# Side-chain swaps in a nanobody against a putative reductase

The target is a putative reductase from Roseobacteraceae, possibly a single domain of a larger protein.

Target sequence: MTIVYGLKNCDTCRKAMKSLGEVDFVDVRNTGVPEEILNSAYEQFQDSLVNKRSTTWRNLGEDEREEAPISLLMRHPTLMKRPLIEQDGKFFLGWTKEIEAELT

Starting nanobody: QVQLVESGGGLVQAGGSLRLSCAASGFTVENRYAAWYRQAPGKEREWVAAIRPSGGTTKYADSVKGRFTISRDNAKNTVYLQMNSLKPEDTAVYYCYVIYRQGYWGQGTQVTVSA

Co-folded model of the target and the binder:
């Protein structure tokens, strides 16, 4: 069972899904990532889960940047690095050759 | 094709209980990610409870822990939300959400808790 959390217009997400084949896909802009999934991913990836190099991050006020990362990601799903992949209860972030080798 | 139909909402006094049902058709809910969300007037839709595919682990938002229970009945192809000790702040439209190849939403069922 593999679930990919990402965006339809994300090239890395499309590349991952092409390699993974038939998987479940959640467009995070439509539903957001469930809070409990974000909590689990954040425990593993910490600050790496948040894309602090994005324009969205740079446009945040200082008060917003001080918010808990989970609350911030729920309000701004596009700040999450993508794809976030869940397979057999394990999380993977991004699409590297190492991740591809393990998941395919 | 794929459908999710919620039922079981209604008007209930504070302290009361309701059981919501989400009947699925076009696929089986067994071993699928399923969740309940709710949306109060003027607020964003918020996650309430989930049951994960691996092992069927259940998770709950802090505001409902100890009061709400998510479950599924594979024979009836239905996901449930048992809501106990209801409070006026639980008033919302409740939506079923299931992941099967993509995310699917039900149409929602209204829950109103009077003081």
């Amino acid at each position: 069972m593999t679930i990919v959390y990402g965006l339809k217009n994300c090239d890395t997400c499309r590349k991952a899904m092409k390699s993974l084949g038939e998987v479940d896909f959640v467009d995070v802009r439509n539903t957001g990532v469930p809070e409990e999934i974000l909590n689990s991913a954040y425990e593993q990836f910490q600050d790496s889960l948040v894309n602090k190099r994005s324009t969205t991050w740079r446009n945040l006020g200082e008060d917003e940047r001080e918010e808990a990362p989970i609350s911030l990601l729920m309000r701004h799903p596009t700040l999450m690095k993508r794809p976030l992949i869940e397979q057999d209860g394990k999380f993977f972030l991004g699409w590297t050759k190492e991740i591809e080798a393990e998941l395919t | 094709q794929v459908q999710l139909v919620e039922s079981g909402g209604g008007l209930v006094q504070a302290g009361g209980s309701l059981r919501l049902s989400c009947a699925a058709s076009g696929f089986t809910v067994e071993n699928r990610y399923a969740a309940w969300y709710r949306q109060a007037p003027g607020k964003e839709r918020e996650w309430v409870a989930a049951i994960r595919p691996s092992g069927g682990t259940t998770k709950y938002a802090d505001s409902v822990k100890g009061r709400f229970t998510i479950s599924r009945d594979n024979a009836k192809n239905t996901v449930y939300l048992q809501m106990n000790s209801l409070k006026p702040e639980d008033t919302a439209v409740y939506y079923c959400y299931v992941i099967y190849r993509q995310g699917y939403w039900g149409q929602g069922t209204q829950v109103t808790v009077s003081a």

The site on the target includes strand residues Ile3 and Asp24 to Val26, helical residues Thr31, Glu35, Glu36, Ile37 and Ser40, and loop residues Met1, Glu22, Pro34 and Asp88. Numbering is sequential along each chain, without an antibody scheme.

All structures and binding effects described here are computed predictions, not measurements. Each mutant is compared with the baseline, the best design up to that point. Swapped residues always belong to the nanobody, and the residues they touch belong to the target.

## N31R+R101K+G103T

In the starting design, Asn31 of CDR1 grazes the target's Met1. In CDR3, Arg101 makes backbone hydrogen bonds with Asp24 and Phe25, and Gly103 brushes Phe25. Together the swaps are expected to improve binding, and the mutant becomes the baseline.

Arg31 remains peripheral and Lys101 keeps the backbone bonds, while Thr103 now packs against the target's Val26 and Thr31. Filling space that glycine leaves empty plausibly helps, although no swap is tested alone.

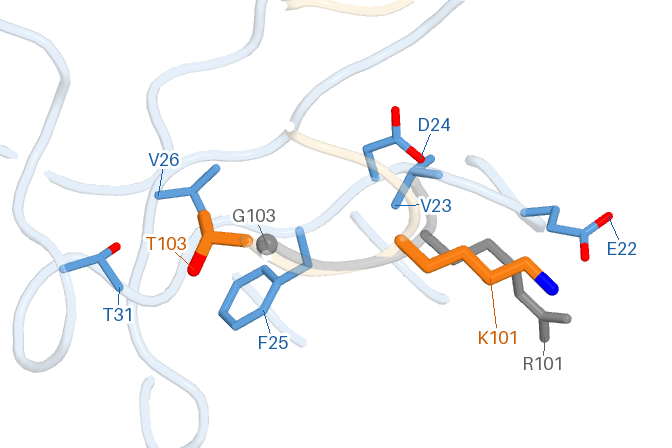
R101K and G103T beside target residues Glu22 to Val26 and Thr31, with old side chains gray, new ones orange and the target blue. Throughout, dashed lines are the polar contacts of just the one model drawn; the text counts only contacts that most of the models share.

## Y33R+K101H

Tyr33 of CDR1 rests on the target's Pro34, Glu36 and Ile37 and hydrogen-bonds to Glu36, while Lys101 pairs with the strand through its backbone. When introduced, these swaps severely impair predicted binding, so the baseline stays.

No reliable binding pose emerges, leaving no new contacts to inspect. Arginine could complement a glutamate, but probably replaces the ring's flat packing surface poorly.

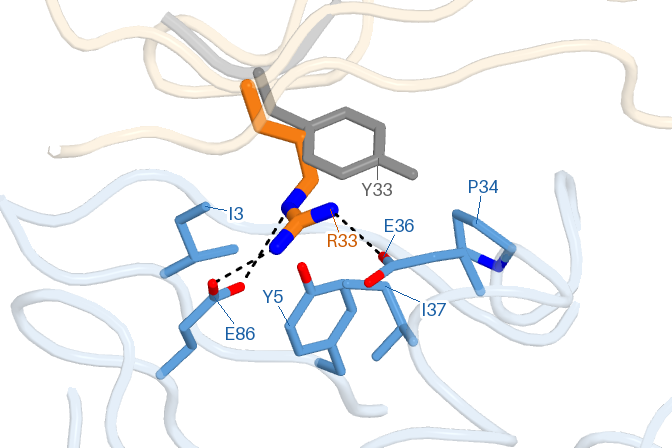
Y33R near the target's Pro34, Glu36 and Ile37.

## Y33E+A50R

Tyr33 and the small CDR2 residue Ala50 both lie against the target's Glu36. The prediction is that this pair weakens binding greatly, and neither swap is kept.

The complex cannot be modelled with confidence. Glu33 would put like charges together, and arginine may not fit where alanine sits.

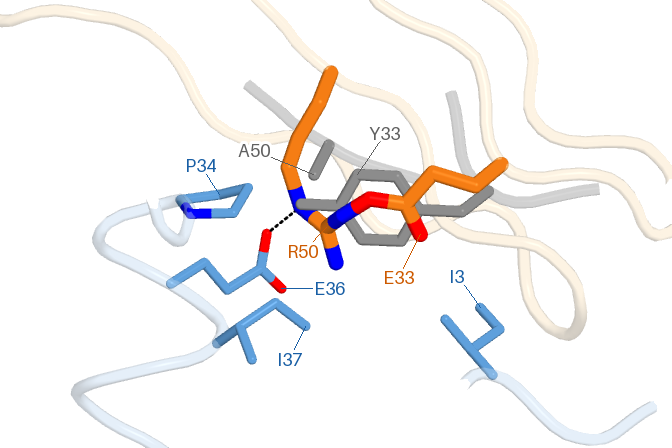
Y33E and A50R near the target's Pro34, Glu36 and Ile37.

## Y33F+P53R+Y100K

Tyr33 hydrogen-bonds to the target's Glu36, Pro53 of CDR2 rests on Met1, and Tyr100 of CDR3 skims Asp24. The combination appears highly detrimental to computed binding and is dropped.

The pose becomes uncertain. Phenylalanine keeps the ring but lacks the bonding hydroxyl, and removing proline may also loosen CDR2.

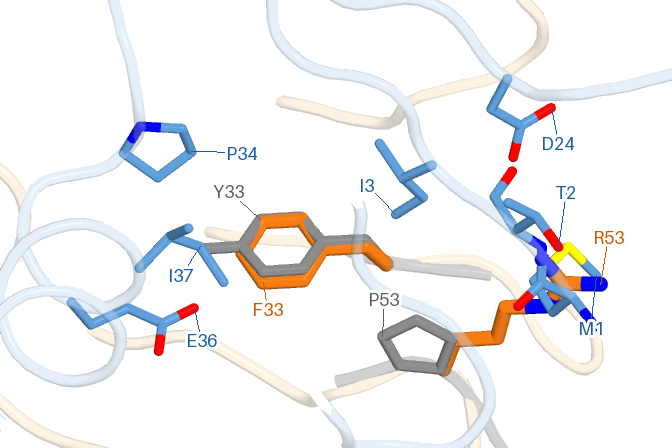
Y33F and P53R laid onto the baseline pose, near the target's Met1, Pro34, Glu36 and Ile37.

## Y33D+Y97R+K101R

Tyr33 and the CDR3 residue Tyr97 both touch the target's Pro34, and Lys101 bonds to the strand. This mutant is predicted to bind far worse, leaving the baseline unchanged.

No dependable pose is found. Charged groups replacing both rings probably leave Pro34 poorly covered, and Asp33 may repel Glu36.

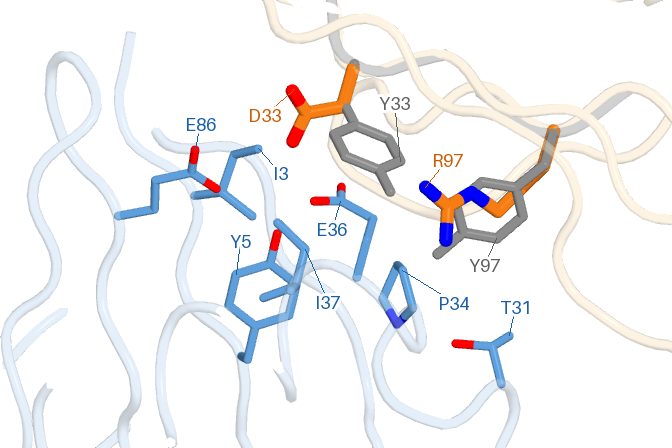
Y33D and Y97R laid onto the baseline pose, near the target's Thr31, Pro34, Glu36 and Ile37.

## R52H+Y100K

Arg52 of CDR2 forms a salt bridge with the target's Glu36 and hydrogen-bonds to its backbone and to Ser40. Tyr100 only skims Asp24. The swaps are expected to weaken binding sharply and are discarded.

The nanobody has no clear placement. Histidine, shorter and mostly neutral, is unlikely to reproduce arginine's network.

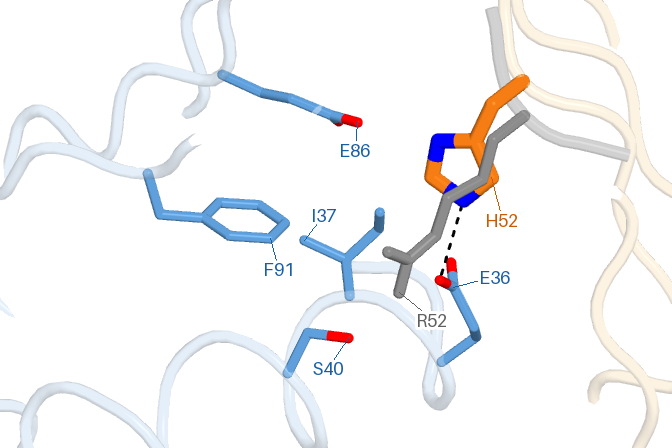
R52H near the target's Glu36, Ile37 and Ser40.

## R52F+Y97V+K101N

Arg52 holds the target's Glu36 and Ser40, Tyr97 covers Pro34, and Lys101 pairs with Asp24 and Phe25. In this nanobody, the swaps badly impair modelled binding, and the baseline stands.

Without a trustworthy pose, the cause is inferred: phenylalanine cannot form a salt bridge, and valine offers less surface than tyrosine.

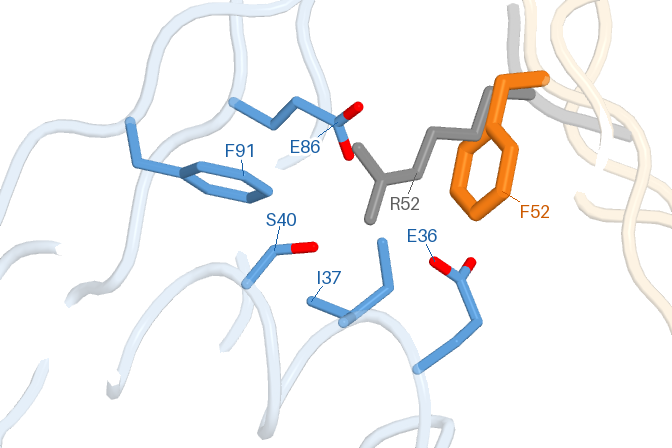
R52F laid onto the baseline pose, near the target's Glu36, Ile37 and Ser40.

## Y33F+P53A+I99V

Tyr33 bonds to the target's Glu36, Pro53 contacts Met1, and Ile99 of CDR3 nestles against Ile3, Asp24 and Val26. Modelling suggests that these swaps weaken binding drastically, so none is retained.

The pose is unresolved. Each swap trims only a little, but a lost hydroxyl and looser packing may add up.

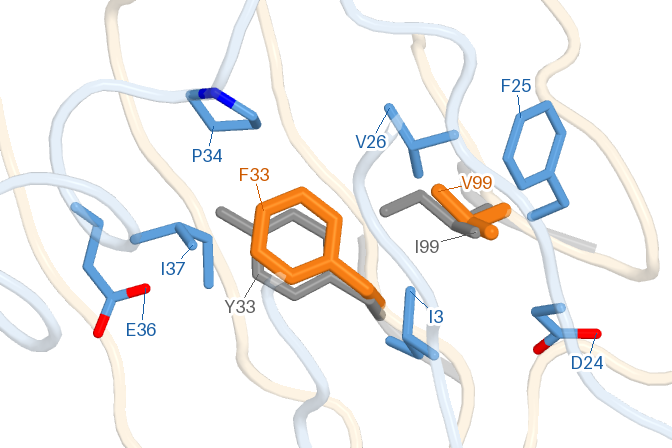
Y33F and I99V near the target's Ile3, Asp24, Val26, Pro34 and Glu36.

## R31D+S54V+K101R

Arg31 grazes the target's Met1, Ser54 of CDR2 brushes Met1 and Asp88, and Lys101 makes backbone bonds with Asp24 and Phe25. The combination appears beneficial to predicted binding and becomes the baseline.

Asp31 stays marginal, and Val54 has no consistent partner here. Arg101 preserves the backbone bonds and adds a salt bridge to the target's Glu22. That bridge may contribute, though the starting design had Arg101 without it.

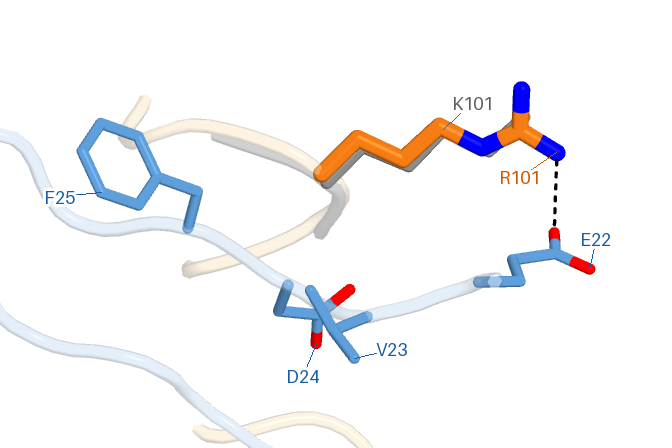
K101R beside the target's Glu22, Val23, Asp24 and Phe25.

## D31E+R52E+Y97F

Asp31 lies at the edge near the target's Met1, Arg52 bonds to Glu36 and Ser40, and Tyr97 touches Pro34. In the calculations this mutant binds much worse, and it is set aside.

No convincing complex forms. Charge reversal at position 52 is the likeliest cause, since it would turn attraction to Glu36 into repulsion.

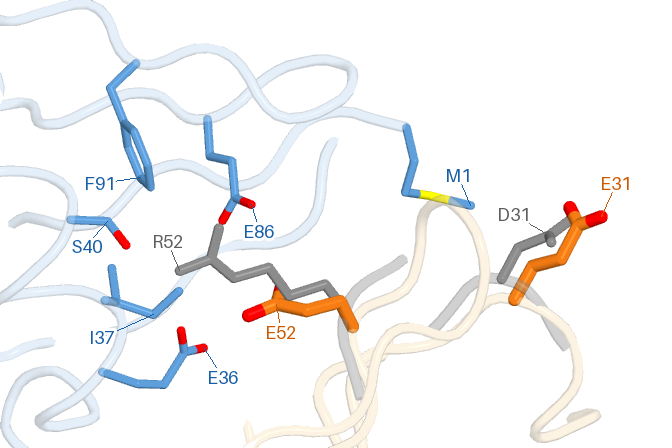
R52E and D31E near the target's Met1, Glu36 and Ser40.

## R52Y+P53K+R101Y

Arg52 and Arg101 form salt bridges with the target's Glu36 and Glu22, respectively, and Pro53 rests on Met1. The swaps are expected to weaken binding greatly, so the baseline remains.

The binding mode is uncertain. Tyrosine can donate a hydrogen bond, but supplies no positive charge for either glutamate.

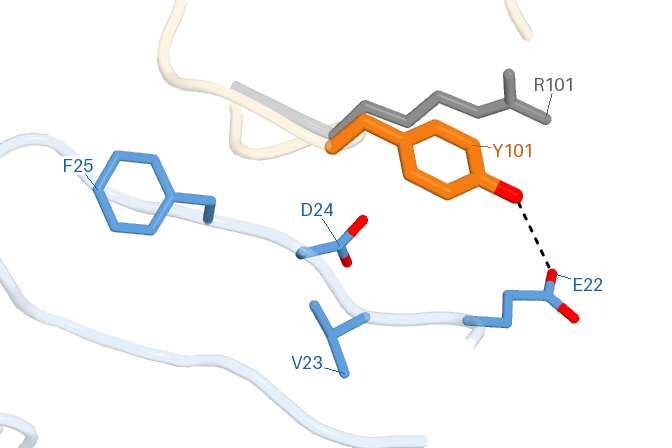
R101Y beside the target's Glu22, Val23, Asp24 and Phe25.

## D31R+Y97W

Asp31 makes only glancing contact with the target's Met1, and Tyr97 packs against Pro34. Once introduced, the pair improves computed binding, and both swaps enter the baseline.

Arg31 still only grazes Met1, whereas Trp97 spans the target's Val26, Thr31 and Pro34. The larger ring probably helps by covering more of this largely nonpolar patch, though its effect is not isolated.

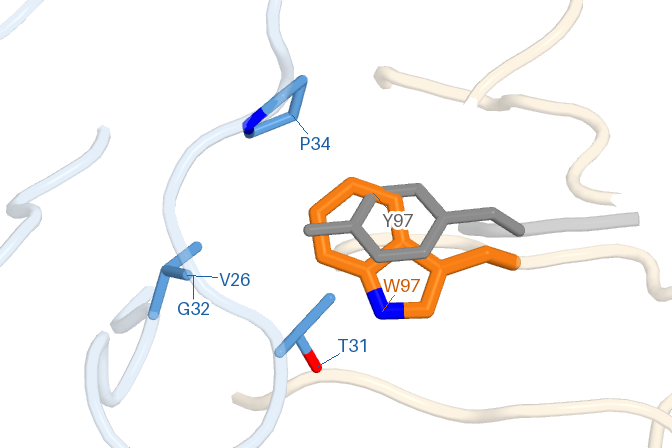
Y97W beside the target's Val26, Thr31, Gly32 and Pro34.

## I99A+R101S+T103P

Ile99 contacts the target's Ile3, Asp24 and Val26, and Thr103 also touches Val26. Arg101 keeps its backbone bonds, though the Glu22 bridge is absent in this baseline. The prediction is a steep loss of binding, and the swaps are rejected.

No reliable pose remains. Alanine would leave a gap against the strand, and proline may distort CDR3.

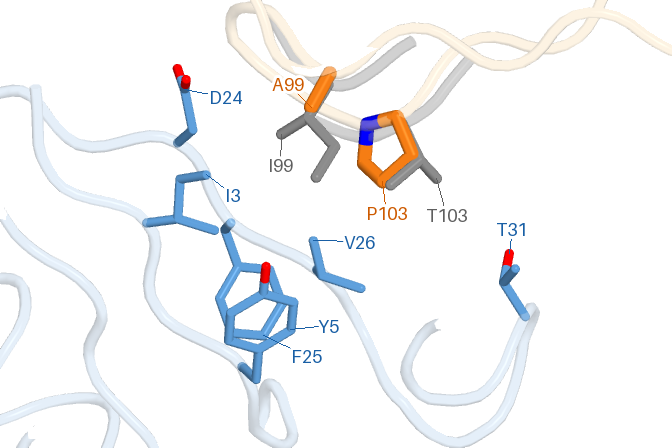
T103P and I99A laid onto the baseline pose, near the target's Ile3, Asp24, Val26 and Thr31.

## R32F+Y100W+T103S

In this baseline, Arg32 of CDR1 leans on the target's Met1 and forms a salt bridge with Asp24. Tyr100 skims Asp24, and Thr103 touches Val26. These swaps appear very damaging to modelled binding and are not kept.

The pose is poorly defined. Phenylalanine would forfeit the bridge, and serine lacks a methyl group that may help threonine pack.

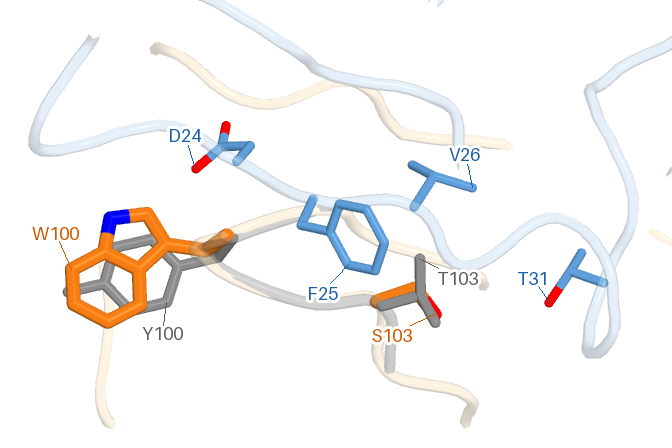
T103S and Y100W laid onto the baseline pose, near the target's Asp24, Phe25, Val26 and Thr31.

## Y33F+I99Y+R101D

Tyr33 bonds to the target's Glu36, while Ile99 and Arg101 lie along the strand around Asp24. This mutant is predicted to bind far worse, and the baseline holds.

It has no confident placement. Besides the missing hydroxyl at position 33, Tyr99 may crowd the strand, and Asp101 would approach acidic Glu22 and Asp24.

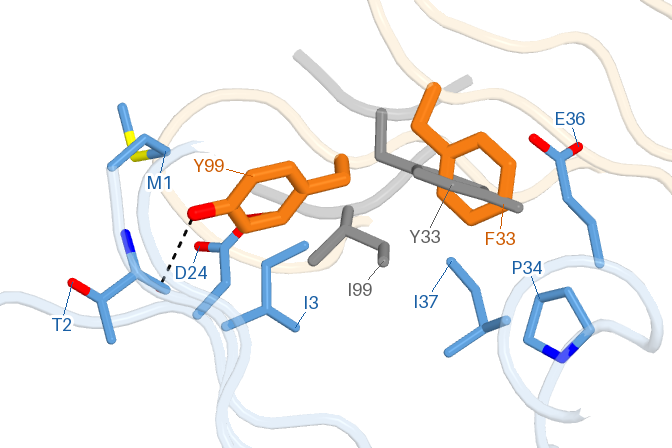
Y33F and I99Y near the target's Ile3, Asp24, Pro34 and Glu36.

## R31L+P53K+R101N

Arg31 grazes the target's Met1, Pro53 packs against it, and Arg101 bonds to Asp24 and Phe25 through its backbone. The swaps are expected to weaken binding severely and are dropped.

No credible pose results, and the old contacts explain little, since asparagine could make the same backbone bonds. Losing proline's rigidity, or positive charge beside the acidic strand, may matter.

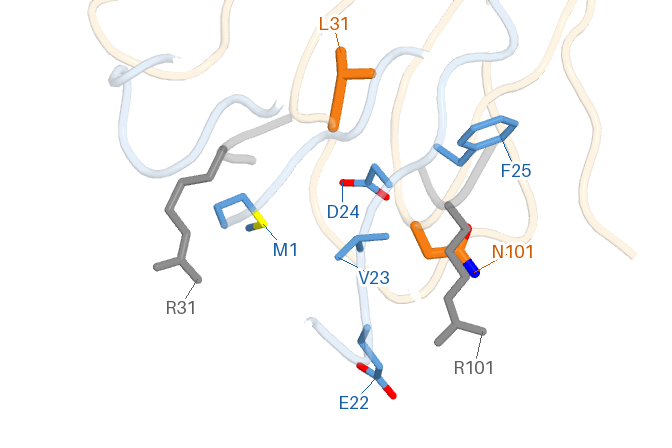
R101N and R31L near the target's Met1 and Glu22 to Phe25.

## R52K+Y100L

Arg52 links the target's Glu36 and Ser40, while Tyr100 lightly touches Asp24. Placed in this nanobody, the swaps greatly impair predicted binding, so the baseline stays.

The pose is unreliable even though charge is conserved. Arginine's forked guanidinium group may be needed to reach both partners, or Tyr100 may support its loop.

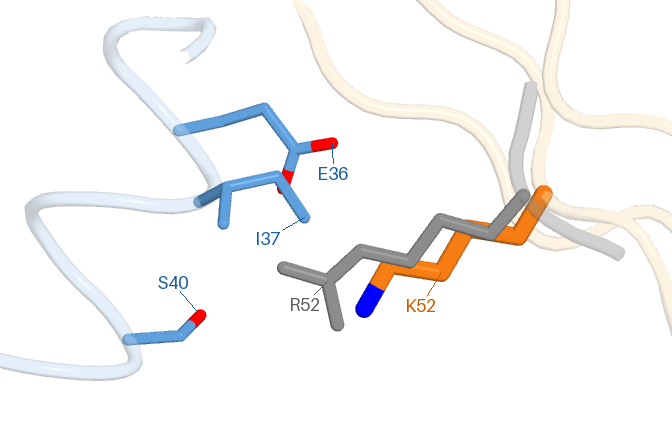
R52K laid onto the baseline pose, near the target's Glu36, Ile37 and Ser40.

## Y33E+R101D

Tyr33 covers the target's Pro34, Glu36 and Ile37, and Arg101 pairs with Asp24 and Phe25. Modelling points to much weaker binding, and neither swap is carried forward.

No firm pose is obtained. Both swaps bring negative charge toward an already acidic surface, making repulsion likely.

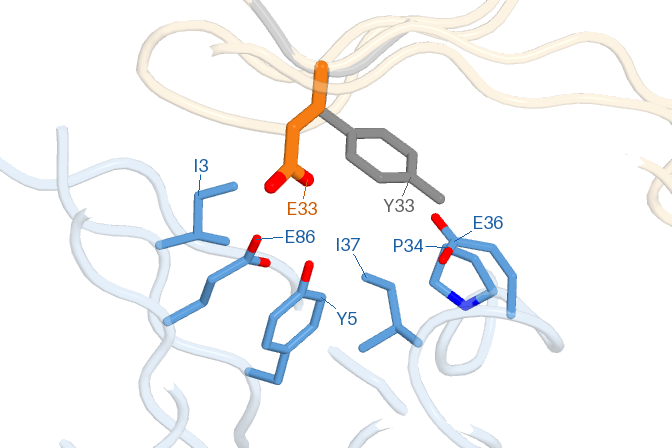
Y33E laid onto the baseline pose, near the target's Pro34, Glu36 and Ile37.

## R32Y+Y33F+T103D

Arg32 bridges to the target's Asp24, Tyr33 bonds to Glu36, and Thr103 rests on Val26. The combination appears strongly detrimental to computed binding and is discarded.

The complex is again ill defined. The swaps probably remove bonds to both acids while setting a charge against nonpolar valine.

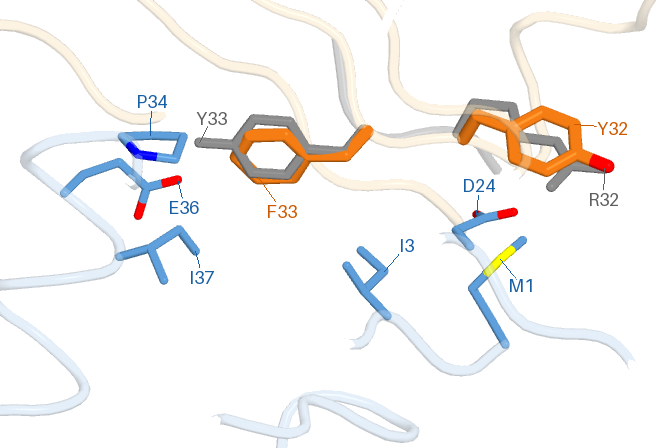
Y33F and R32Y laid onto the baseline pose, near the target's Met1, Asp24, Pro34 and Glu36.

## The best design and what the target favors

The best design carries N31R+S54V+Y97W+G103T, with position 101 back to arginine. It is predicted to bind far better than the start, through a confidently modelled interface in which Val54 now touches the target's Asp88.

Final nanobody: QVQLVESGGGLVQAGGSLRLSCAASGFTVERRYAAWYRQAPGKEREWVAAIRPVGGTTKYADSVKGRFTISRDNAKNTVYLQMNSLKPEDTAVYYCWVIYRQTYWGQGTQVTVSA

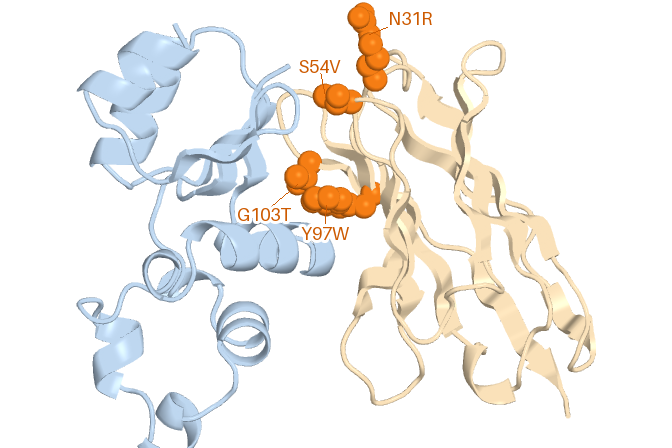
The final complex, with the target pale blue, the nanobody pale orange and side chains that differ from the start as orange spheres.

The predictions favor surrounding the target's Glu36 with nanobody Tyr33, which offers a ring and a hydroxyl, and Arg52, which also reaches Ser40. Nanobody Trp47, Ala50 and Lys59 pack around the same glutamate. Every mutant altering position 33 or 52 fares far worse, even with phenylalanine or lysine, respectively, although each carries other swaps too.

Along the target's strand, the predictions favor nanobody Arg32 against Asp24, a snug isoleucine at 99, and arginine or lysine at 101, whose backbone bonds to Asp24 and Phe25. The target's Val26, Thr31 and Pro34 suit broad packing from nanobody Trp97, supported by Thr103 and Trp105, while its Met1 suits Pro53. Nanobody position 31 is peripheral and accepts either charge.

The changes to avoid, on these predictions, are acids facing the target's Glu22, Asp24 or Glu36, charges against its nonpolar patch, and resizing the side chains that already fit closely.